Student: The target is a GIY-YIG domain-containing protein from unclassified Candidatus Saccharibacteria, or possibly one domain of it: MSLKAYFTSDQFYDMDGPHTSVEPLLKKSGVYLITTRHQDNTHKVIDVGESHNVHERVSSHDRSQEWQKHIADTLYVSTLYCNEQTRMIIEQQLRMFHKPPVGVR

The starting design is an 82-residue minibinder: QPELPLNRSVDGGRGLVYTLTFRPDGTFRLEKDRRRRNLPPGYVYEASFESVFSAAELRAALPDNPRVRALARELLAELEAQ

Folding the sequences together gives this model.
């Protein structure tokens, strides 16, 4: 399964997910997207982040306070694994385009 | 192998868009989806269908759709150019 994360009007990254648990996440460098599902396979973007270890970052994140304020059905996580230079570029592109309600790192 | 995600999309006709993605495990994922609705920033969507191919399967032109086969040739050429 994949989530299509646009960063312009017609360009996107193909992210692995959406997942409702951390178990499928890899201990690898990458970008993660926190979303909640609305109608018709559409997700609202809650947060965008990056880490050298996505599994560890999402598992240890305090999700109860900020992410949960924006739930429609539940929280989902989607991932895109890439090197350090690339994950910082992609994270910034997605944050600038989507302007997620959960703020700065 | 590549650290950057590598994908390409093509209009498949009949309101469908095909996306072929090279994955970190060396396989290719084909997704078939209805033409994207104009979602505003802040919203994304999930794909509903996928098939997985090896490079050998793509080179053998295993996918039935000729537009998908053309897409596969382009993606493989781009990977070889790196």
């Amino acid at each position: 399964m994949s989530l299509k994360a646009y960063f312009t009007s017609d360009q996107f990254y193909d992210m692995d997910g959406p997942h409702t648990s951390v178990e499928p996440l890899l201990k690898k460098s990458g970008v993660y997207l926190i979303t909640t599902r609305h109608q018709d396979n559409t997700h609202k973007v809650i947060d965008v982040g990056e880490s050298h270890n996505v599994h560890e970052r999402v598992s240890s994140h305090d999700r109860s306070q900020e992410w949960q304020k924006h739930i429609a059905d539940t929280l989902y996580v989607s991932t895109l694994y890439c090197n350090e230079q690339t994950r910082m570029i992609i994270e910034q592109q997605l944050r600038m385009f989507h302007k997620p309600p959960v703020g700065v790192r | 192998q590549p650290e950057l995600p590598l994908n390409r999309s093509v209009d498949g006709g009949r309101g469908l868009v095909y996306t072929l993605t090279f994955r970190p495990d060396g396989t290719f994922r084909l997704e078939k989806d209805r033409r994207r609705r104009n979602l505003p920033p802040g919203y994304v969507y999930e794909a509903s269908f996928e098939s997985v191919f090896s490079a050998a399967e793509l080179r053998a032109a295993l996918p039935d759709n000729p537009r998908v086969r053309a897409l596969a040739r382009e993606l493989l050429a781009e990977l070889e150019a790196q």

Where do they meet?

Tutor: The binder's fourth strand pairs with the target's backbone at Lys4 and at Asn41 and His43. Neighboring strands face the target's Phe12 and Asp14, and the binder's N-terminal loop reaches target Leu80 and Thr86. All structures and outcomes here are computed predictions, and none is measured.

Student: Binder Arg29 forms a salt bridge with target Asp16, and binder Arg36 grazes target Tyr6. Would R29H with R36K make the binder better?

Tutor: Probably not; it looks unchanged. Neither new residue keeps a steady contact, though binder Arg23 now touches target Asp16. The salt bridge seems dispensable, and the starting sequence remains the working design.

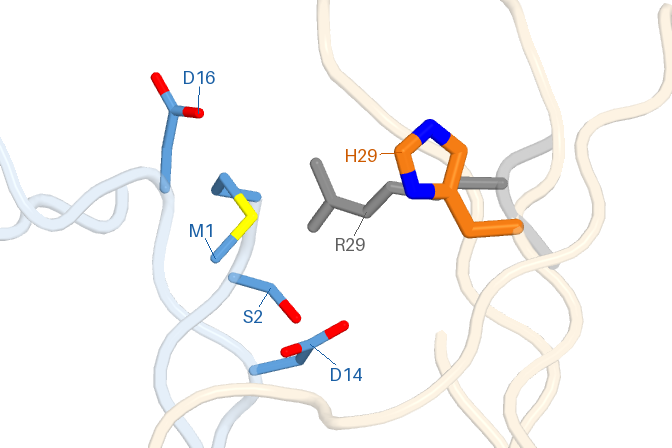
R29H near target Asp14 and Asp16, with the old side chain gray, the new one orange and target residues blue. In every panel, a dashed line is a polar contact in that particular model; the text goes by what most predictions agree on, which may be fewer bonds.

Student: Is R36N, which changes only that loop arginine beside target Tyr6, a weaker or stronger partner for the target?

Tutor: Apparently neither, in the prediction. Asn36 makes no lasting contact, but the arginine probably contributes little at this stage. The replacement is left out.

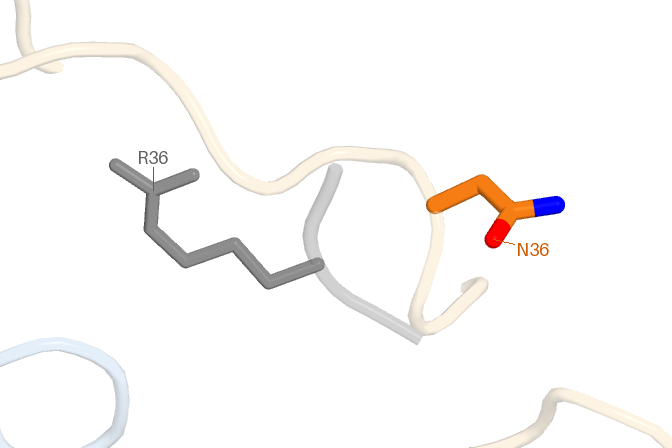
R36N, with the old binder laid onto the new pose and no target residue close enough to draw.

Student: Binder Pro41 rests on target Phe97, and binder Tyr43 on target Thr42 and Lys44. Does P41F with Y43D sacrifice binding strength?

Tutor: Yes, predicted strength drops, and the variant has no reliable placement on the target. Losing proline could loosen the loop, while aspartate offers little packing surface and suits strands poorly. Either could be responsible.

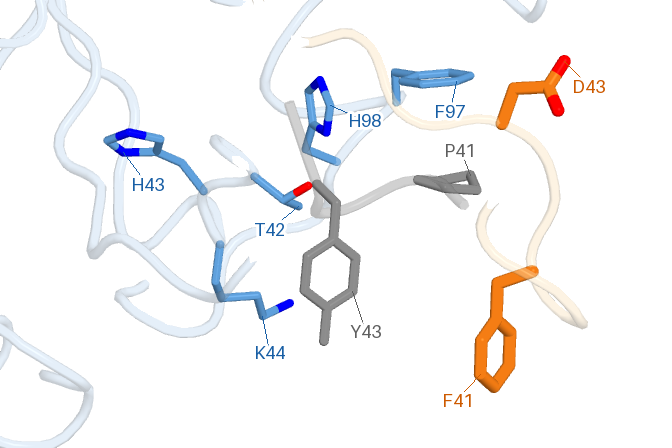
Y43D and P41F laid onto the earlier pose, near target Thr42, Lys44 and Phe97.

Student: Binder Asn7 brushes target Phe12 and Asp14. Binder Glu46 lies against target Leu3, Pro18 and Asn41 and hydrogen-bonds to His43. Would N7V with E46Q be a stronger or a weaker candidate?

Tutor: Stronger, it seems from the prediction, so both enter the working design. Val7 settles against target Phe12, a natural match for a nonpolar side chain. Gln46 keeps the glutamate's contacts and adds target Met1, perhaps fitting more comfortably without a charge. The credit can't be divided between them.

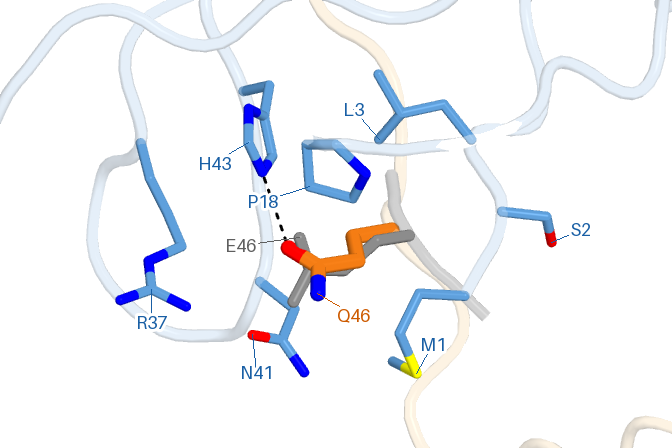
E46Q among target Met1, Leu3, Pro18, Asn41 and His43.

Student: Leu39, in a binder loop, leans on target Thr42. What happens to binding in the L39I variant?

Tutor: It likely stays put. Ile39 has no steady hold on the target, which suggests that the leucine's contact is worth little. The working design keeps Leu39.

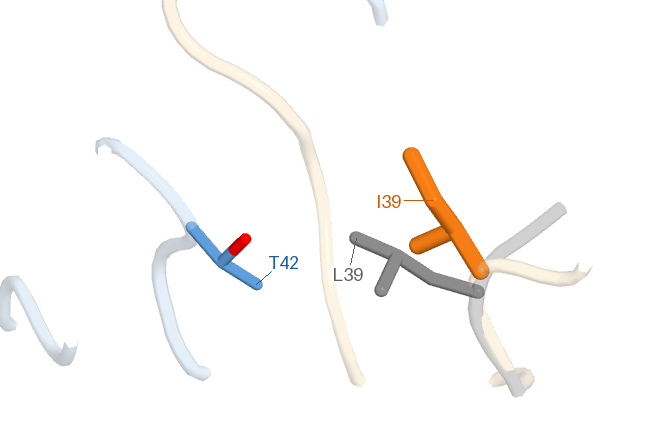
L39I beside target Thr42.

Student: Binder Glu3 touches target Cys82 and hydrogen-bonds to Asn83. Binder Val44 packs against target Leu3, Lys4 and Val45, its backbone paired with His43. Would E3D with V44H make the binder better?

Tutor: Probably not; it looks far worse, with no dependable pose. A bulky, polar histidine may fit badly among those largely nonpolar neighbors, and the shorter aspartate may fall short of its partners. Neither effect is isolated.

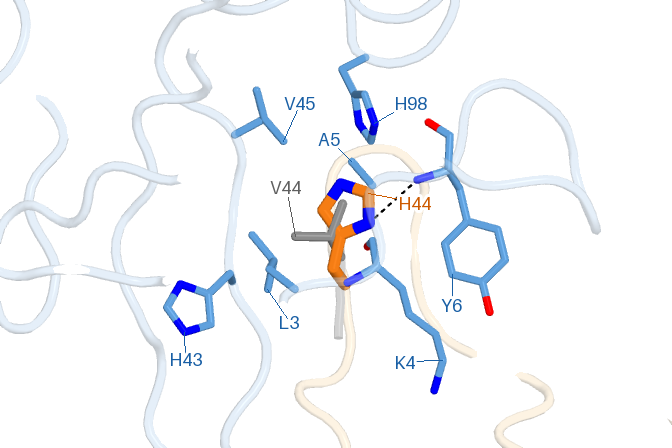
V44H among target Leu3, Ala5, His43 and Val45.

Student: Binder Leu4 sits against target Leu80, Thr86 and Ile90. Is the L4P variant a weaker or stronger partner?

Tutor: Weaker, the prediction says. Pro4 makes no steady contact, and neighboring Glu3 loses contacts with target Cys82 and Asn83. Proline probably lacks the reach for this hydrophobic patch and may also redirect the loop.

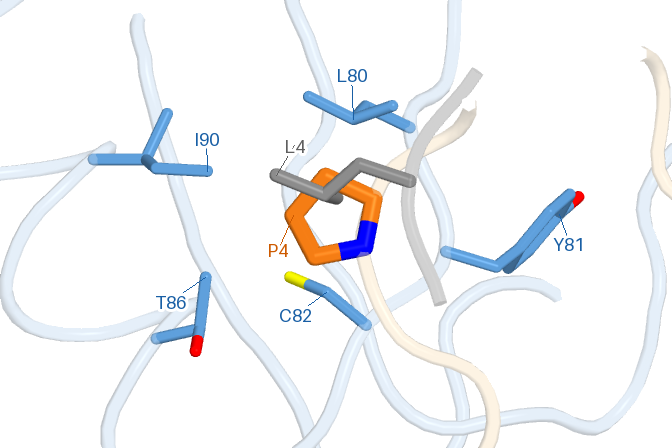
L4P near target Leu80, Thr86 and Ile90.

Student: Binder Asp33, on the third strand, has no regular contact, and Leu39 still leans on target Thr42. Does D33V with L39K sacrifice binding strength?

Tutor: No, predicted strength improves greatly, and both are carried forward. Val33 packs against target Lys4, plausibly along its hydrocarbon stem, and valine suits a strand. Lys39 keeps the Thr42 contact and adds a salt bridge to target Asp40. Elsewhere, binder Leu4 gains target Tyr13 and binder Ser9 gains Phe12. The improvement belongs to the pair.

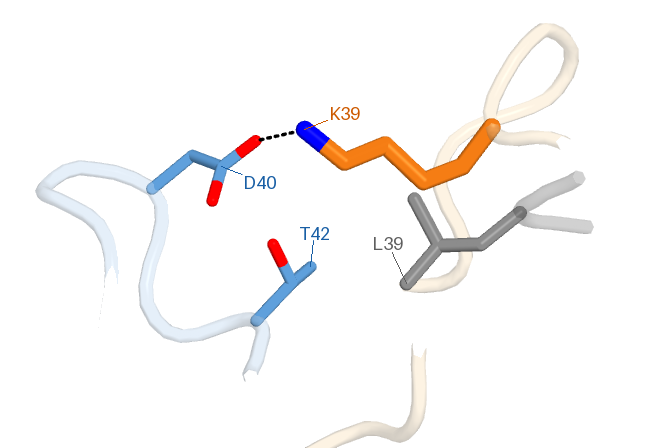
L39K beside target Asp40 and Thr42.

Student: Binder Leu4 now nestles among target Tyr13, Leu80 and Ile90. Would L4V be a stronger or a weaker candidate?

Tutor: Much weaker, by prediction. Val4 only skims target Cys82, Thr86 and Ile90, and binder Ser9 and Thr19 lose target Phe12. Valine is hydrophobic but seems too short to anchor this loop, so Leu4 stays.

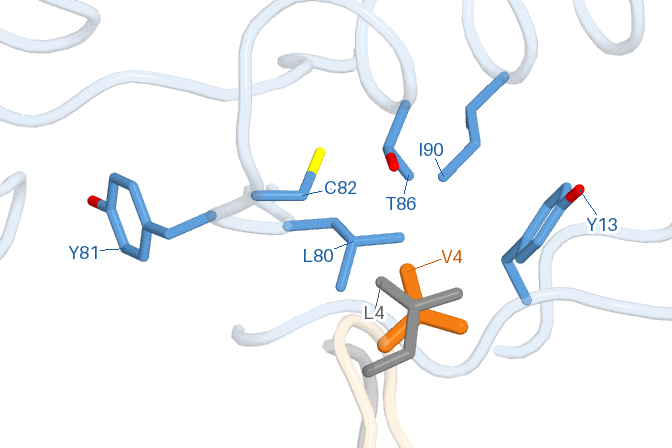
L4V near target Tyr13, Leu80 and Ile90.

Student: Binder Glu3 touches target Cys82, Asn83 and Thr86, with a hydrogen bond to the Asn83 backbone. Binder Glu50 grazes target Met1. What happens with E3Y and E50L?

Tutor: Binding likely goes down. Neither new side chain finds a steady partner, and binder Leu4 loses target Tyr13. Glu3 may help position that loop, though E50L could share the blame.

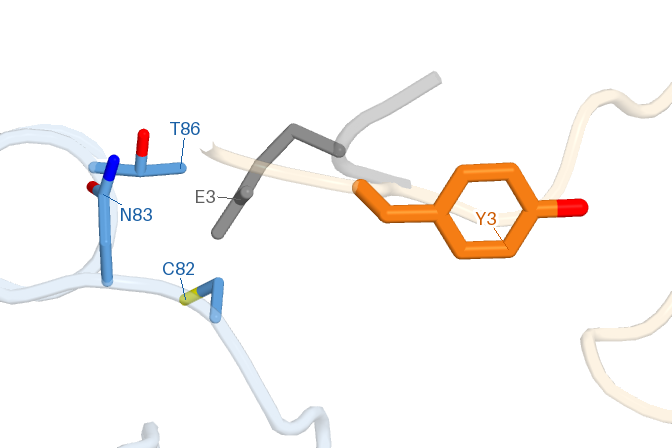
E3Y near target Cys82, Asn83 and Thr86.

Student: Binder Val33 lies on target Lys4, and the backbone of binder Gly42 hydrogen-bonds to target Val45 and His98. Would V33D with G42Y make the binder better?

Tutor: Probably not; it looks far worse, and no convincing pose emerges. Tyrosine may crowd a spot where glycine lets the backbones approach closely. But restoring Asp33 also undoes part of an earlier favorable pair, so the cause is uncertain.

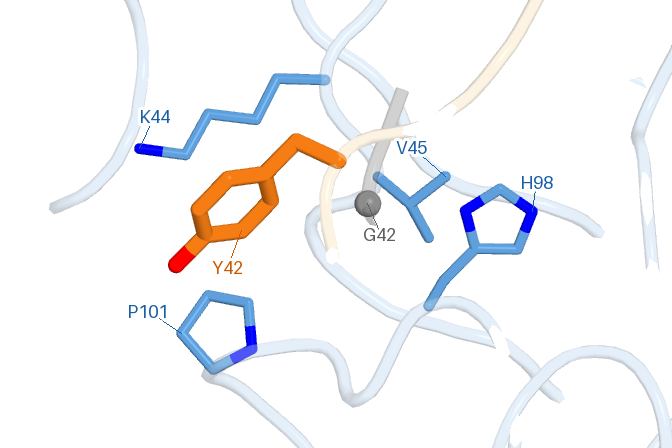
G42Y near target Lys44, Val45 and His98.

Student: Binder Arg36 now hydrogen-bonds to the backbone of target Asp40, while Lys39 forms its salt bridge there and touches Thr42. Is R36N with K39L a weaker or stronger partner?

Tutor: Far weaker, it appears from the prediction. Asn36 has no stable contact and Leu39 only brushes target Thr42, so both links to Asp40 disappear. That acidic loop probably favors long, basic side chains. R36N is harmless in the starting design, but here the arginine has a bond to lose, so Lys39 can't take all the credit.

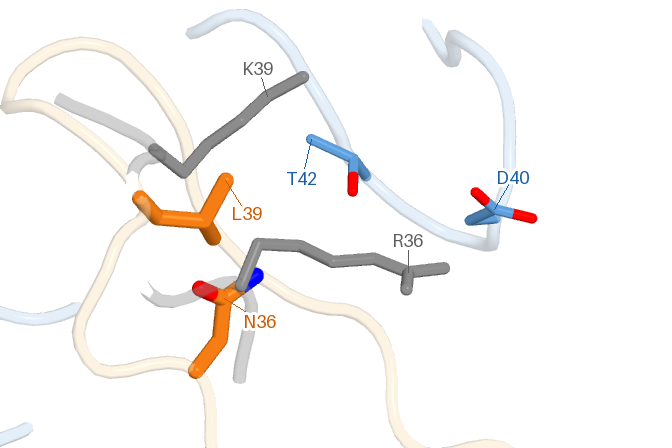
K39L and R36N near target Asp40 and Thr42.

Student: Binder Tyr43 lies against target His38 and Lys44. Does Y43V sacrifice binding strength?

Tutor: Yes, it is expected to. Val43 makes only glancing contacts, including target Thr42 and His43. Although valine favors strands, it probably can't replace the ring's broad packing surface.

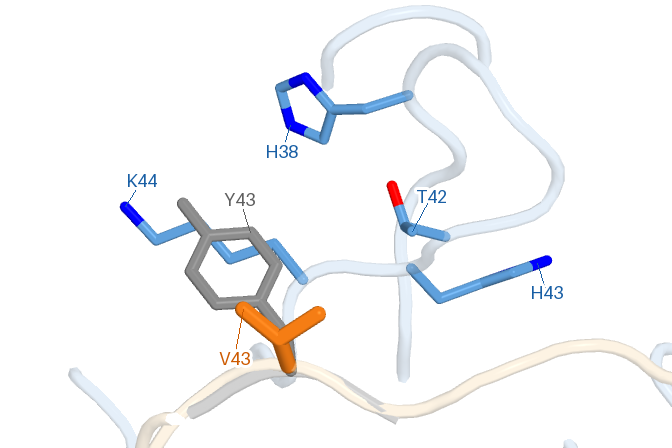
Y43V near target His38, Thr42 and Lys44.

Student: Binder Thr21 hydrogen-bonds to target Asp14, and Tyr43 still covers His38 and Lys44. Would T21W with Y43K be a stronger or a weaker candidate?

Tutor: Much weaker, it seems, with no trustworthy predicted pose. Tryptophan removes the hydroxyl and adds bulk, while lysine gives up the ring and brings a positive charge near target Lys44. Both could hurt.

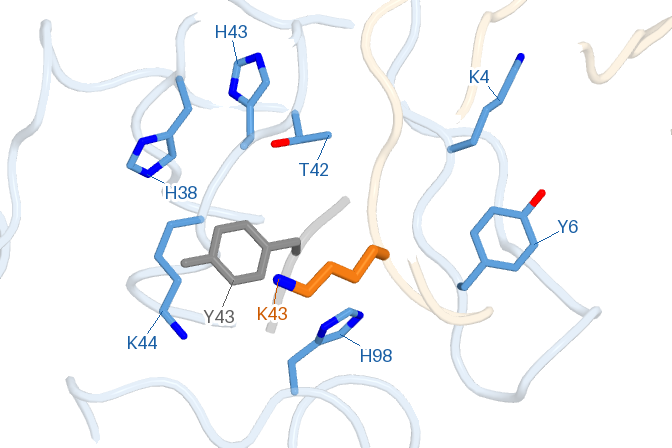
Y43K laid onto the earlier pose, near target His38 and Lys44.

Student: Binder Pro5 brushes target Leu80. Binder Gln46 touches target Met1, Leu3 and Pro18 and hydrogen-bonds to Asn41 and His43. What happens with P5I and Q46D?

Tutor: Binding likely falls sharply, and the variant finds no settled position. Glutamate and glutamine both make contacts at position 46, so aspartate may simply be too short. Losing Pro5 could also loosen the loop carrying Leu4.

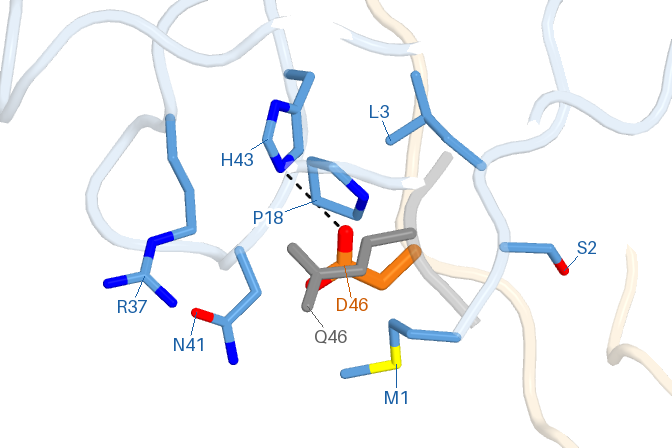
Q46D among target Leu3, Pro18, Asn41 and His43.

Student: Binder Val44 packs against target Ala5 and Val45 and pairs with His43. Binder Ala47 pairs with the backbone of target Ser2. Would V44A with A47V make the binder better?

Tutor: Probably not; it looks far worse. Both backbone bonds survive and Val47 touches target Lys4, but Ala44 trades its Ala5 and Val45 contacts for Leu3. Alanine may leave a gap, or the larger Val47 may disturb the fit.

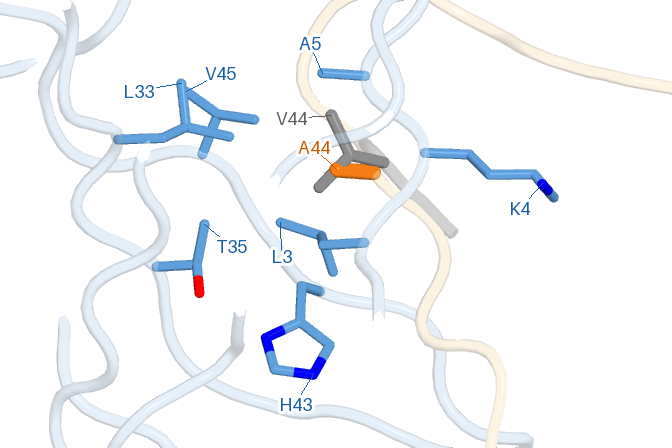
V44A among target Leu3, Ala5 and Val45.

Student: Binder Arg35 packs against target Tyr6 and hydrogen-bonds to it and to the Ser9 backbone. Binder Tyr45 pairs with target Lys4 and touches Tyr6 and Thr42. Is R35Q with Y45M a weaker or stronger partner?

Tutor: Far weaker, as modelled. Gln35 hardly reaches target Tyr6, and Met45 loses it while keeping the other contacts. Covering that ring probably matters, though the two replacements can't be separated.

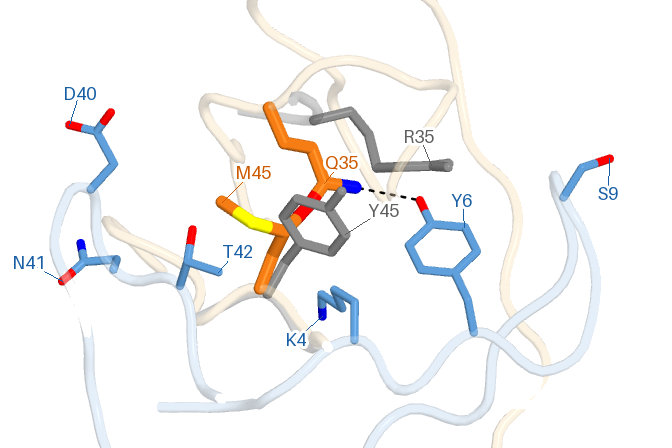
Y45M and R35Q near target Lys4, Tyr6, Ser9 and Thr42.

Student: Ser9, on the binder's first strand, sits against target Phe12. Does S9A sacrifice binding strength?

Tutor: No, predicted strength improves, and Ala9 joins the working design. It touches the same ring, and binder Val44 regains target Leu3. The contacts explain little, but a methyl group may suit that aromatic surface better than a hydroxyl does.

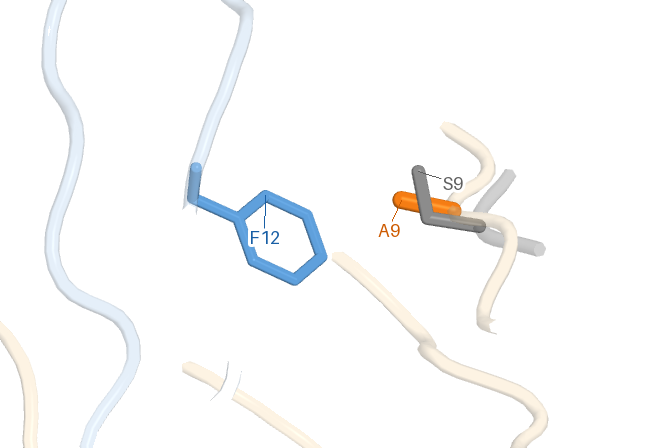
S9A beside target Phe12.

Student: Binder Leu4 holds target Tyr13, Leu80 and Ile90, while binder Ser48 has no steady contact. Would L4I with S48E be a stronger or a weaker candidate?

Tutor: Neither; it seems equivalent in the prediction, so the working design stands. Ile4 keeps target Tyr13 and Leu80, and Glu48 just grazes target Asn41. Isoleucine apparently has enough reach, unlike valine or proline.

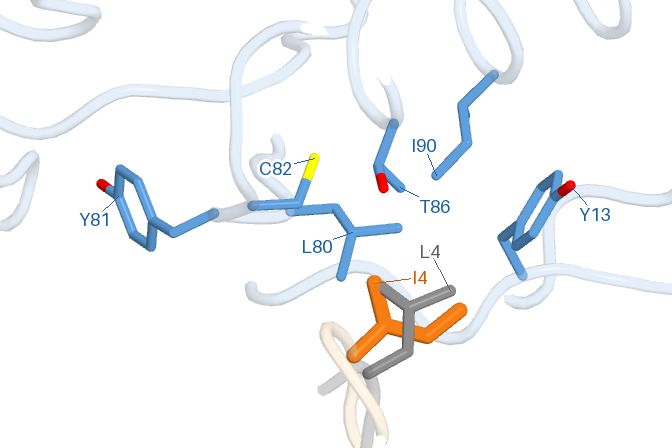
L4I near target Tyr13, Leu80 and Ile90.

Student: Which design comes out best overall?

Tutor: The one carrying N7V, S9A, D33V, L39K and E46Q, which is predicted to bind far better than the start, with a confidently modelled interface: QPELPLVRAVDGGRGLVYTLTFRPDGTFRLEKVRRRRNKPPGYVYQASFESVFSAAELRAALPDNPRVRALARELLAELEAQ

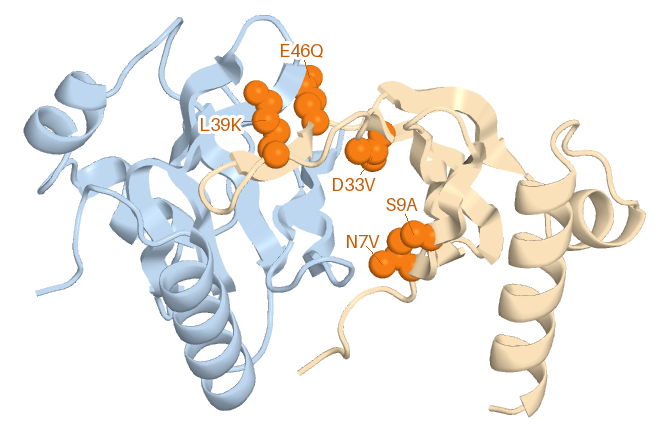
The final complex, with the target pale blue, the binder pale orange and side chains that differ from the start as orange spheres.

Student: So what does this target want from a binder?

Tutor: The predictions favor backbone pairing along binder positions 42 to 47, supported by well-fitted side chains: glycine at 42, aromatic rings at 43 and 45, valine at 44 and a long, neutral glutamine at 46. They favor leucine or isoleucine at 4 for the target's Tyr13 and Leu80, and small nonpolar residues at 7 and 9 against its Phe12. They also favor valine at 33 on target Lys4, arginine at 35 on Tyr6, and basic residues at 36 and 39 near Asp40.

They discourage shortening the side chains at 4, 43, 44 or 46, putting a charge at 43, or adding bulk at 42 or 44. The evidence is clearest at 4, 9 and 43, where single replacements change the outcome. Most of the other preferences are inferred from pairs.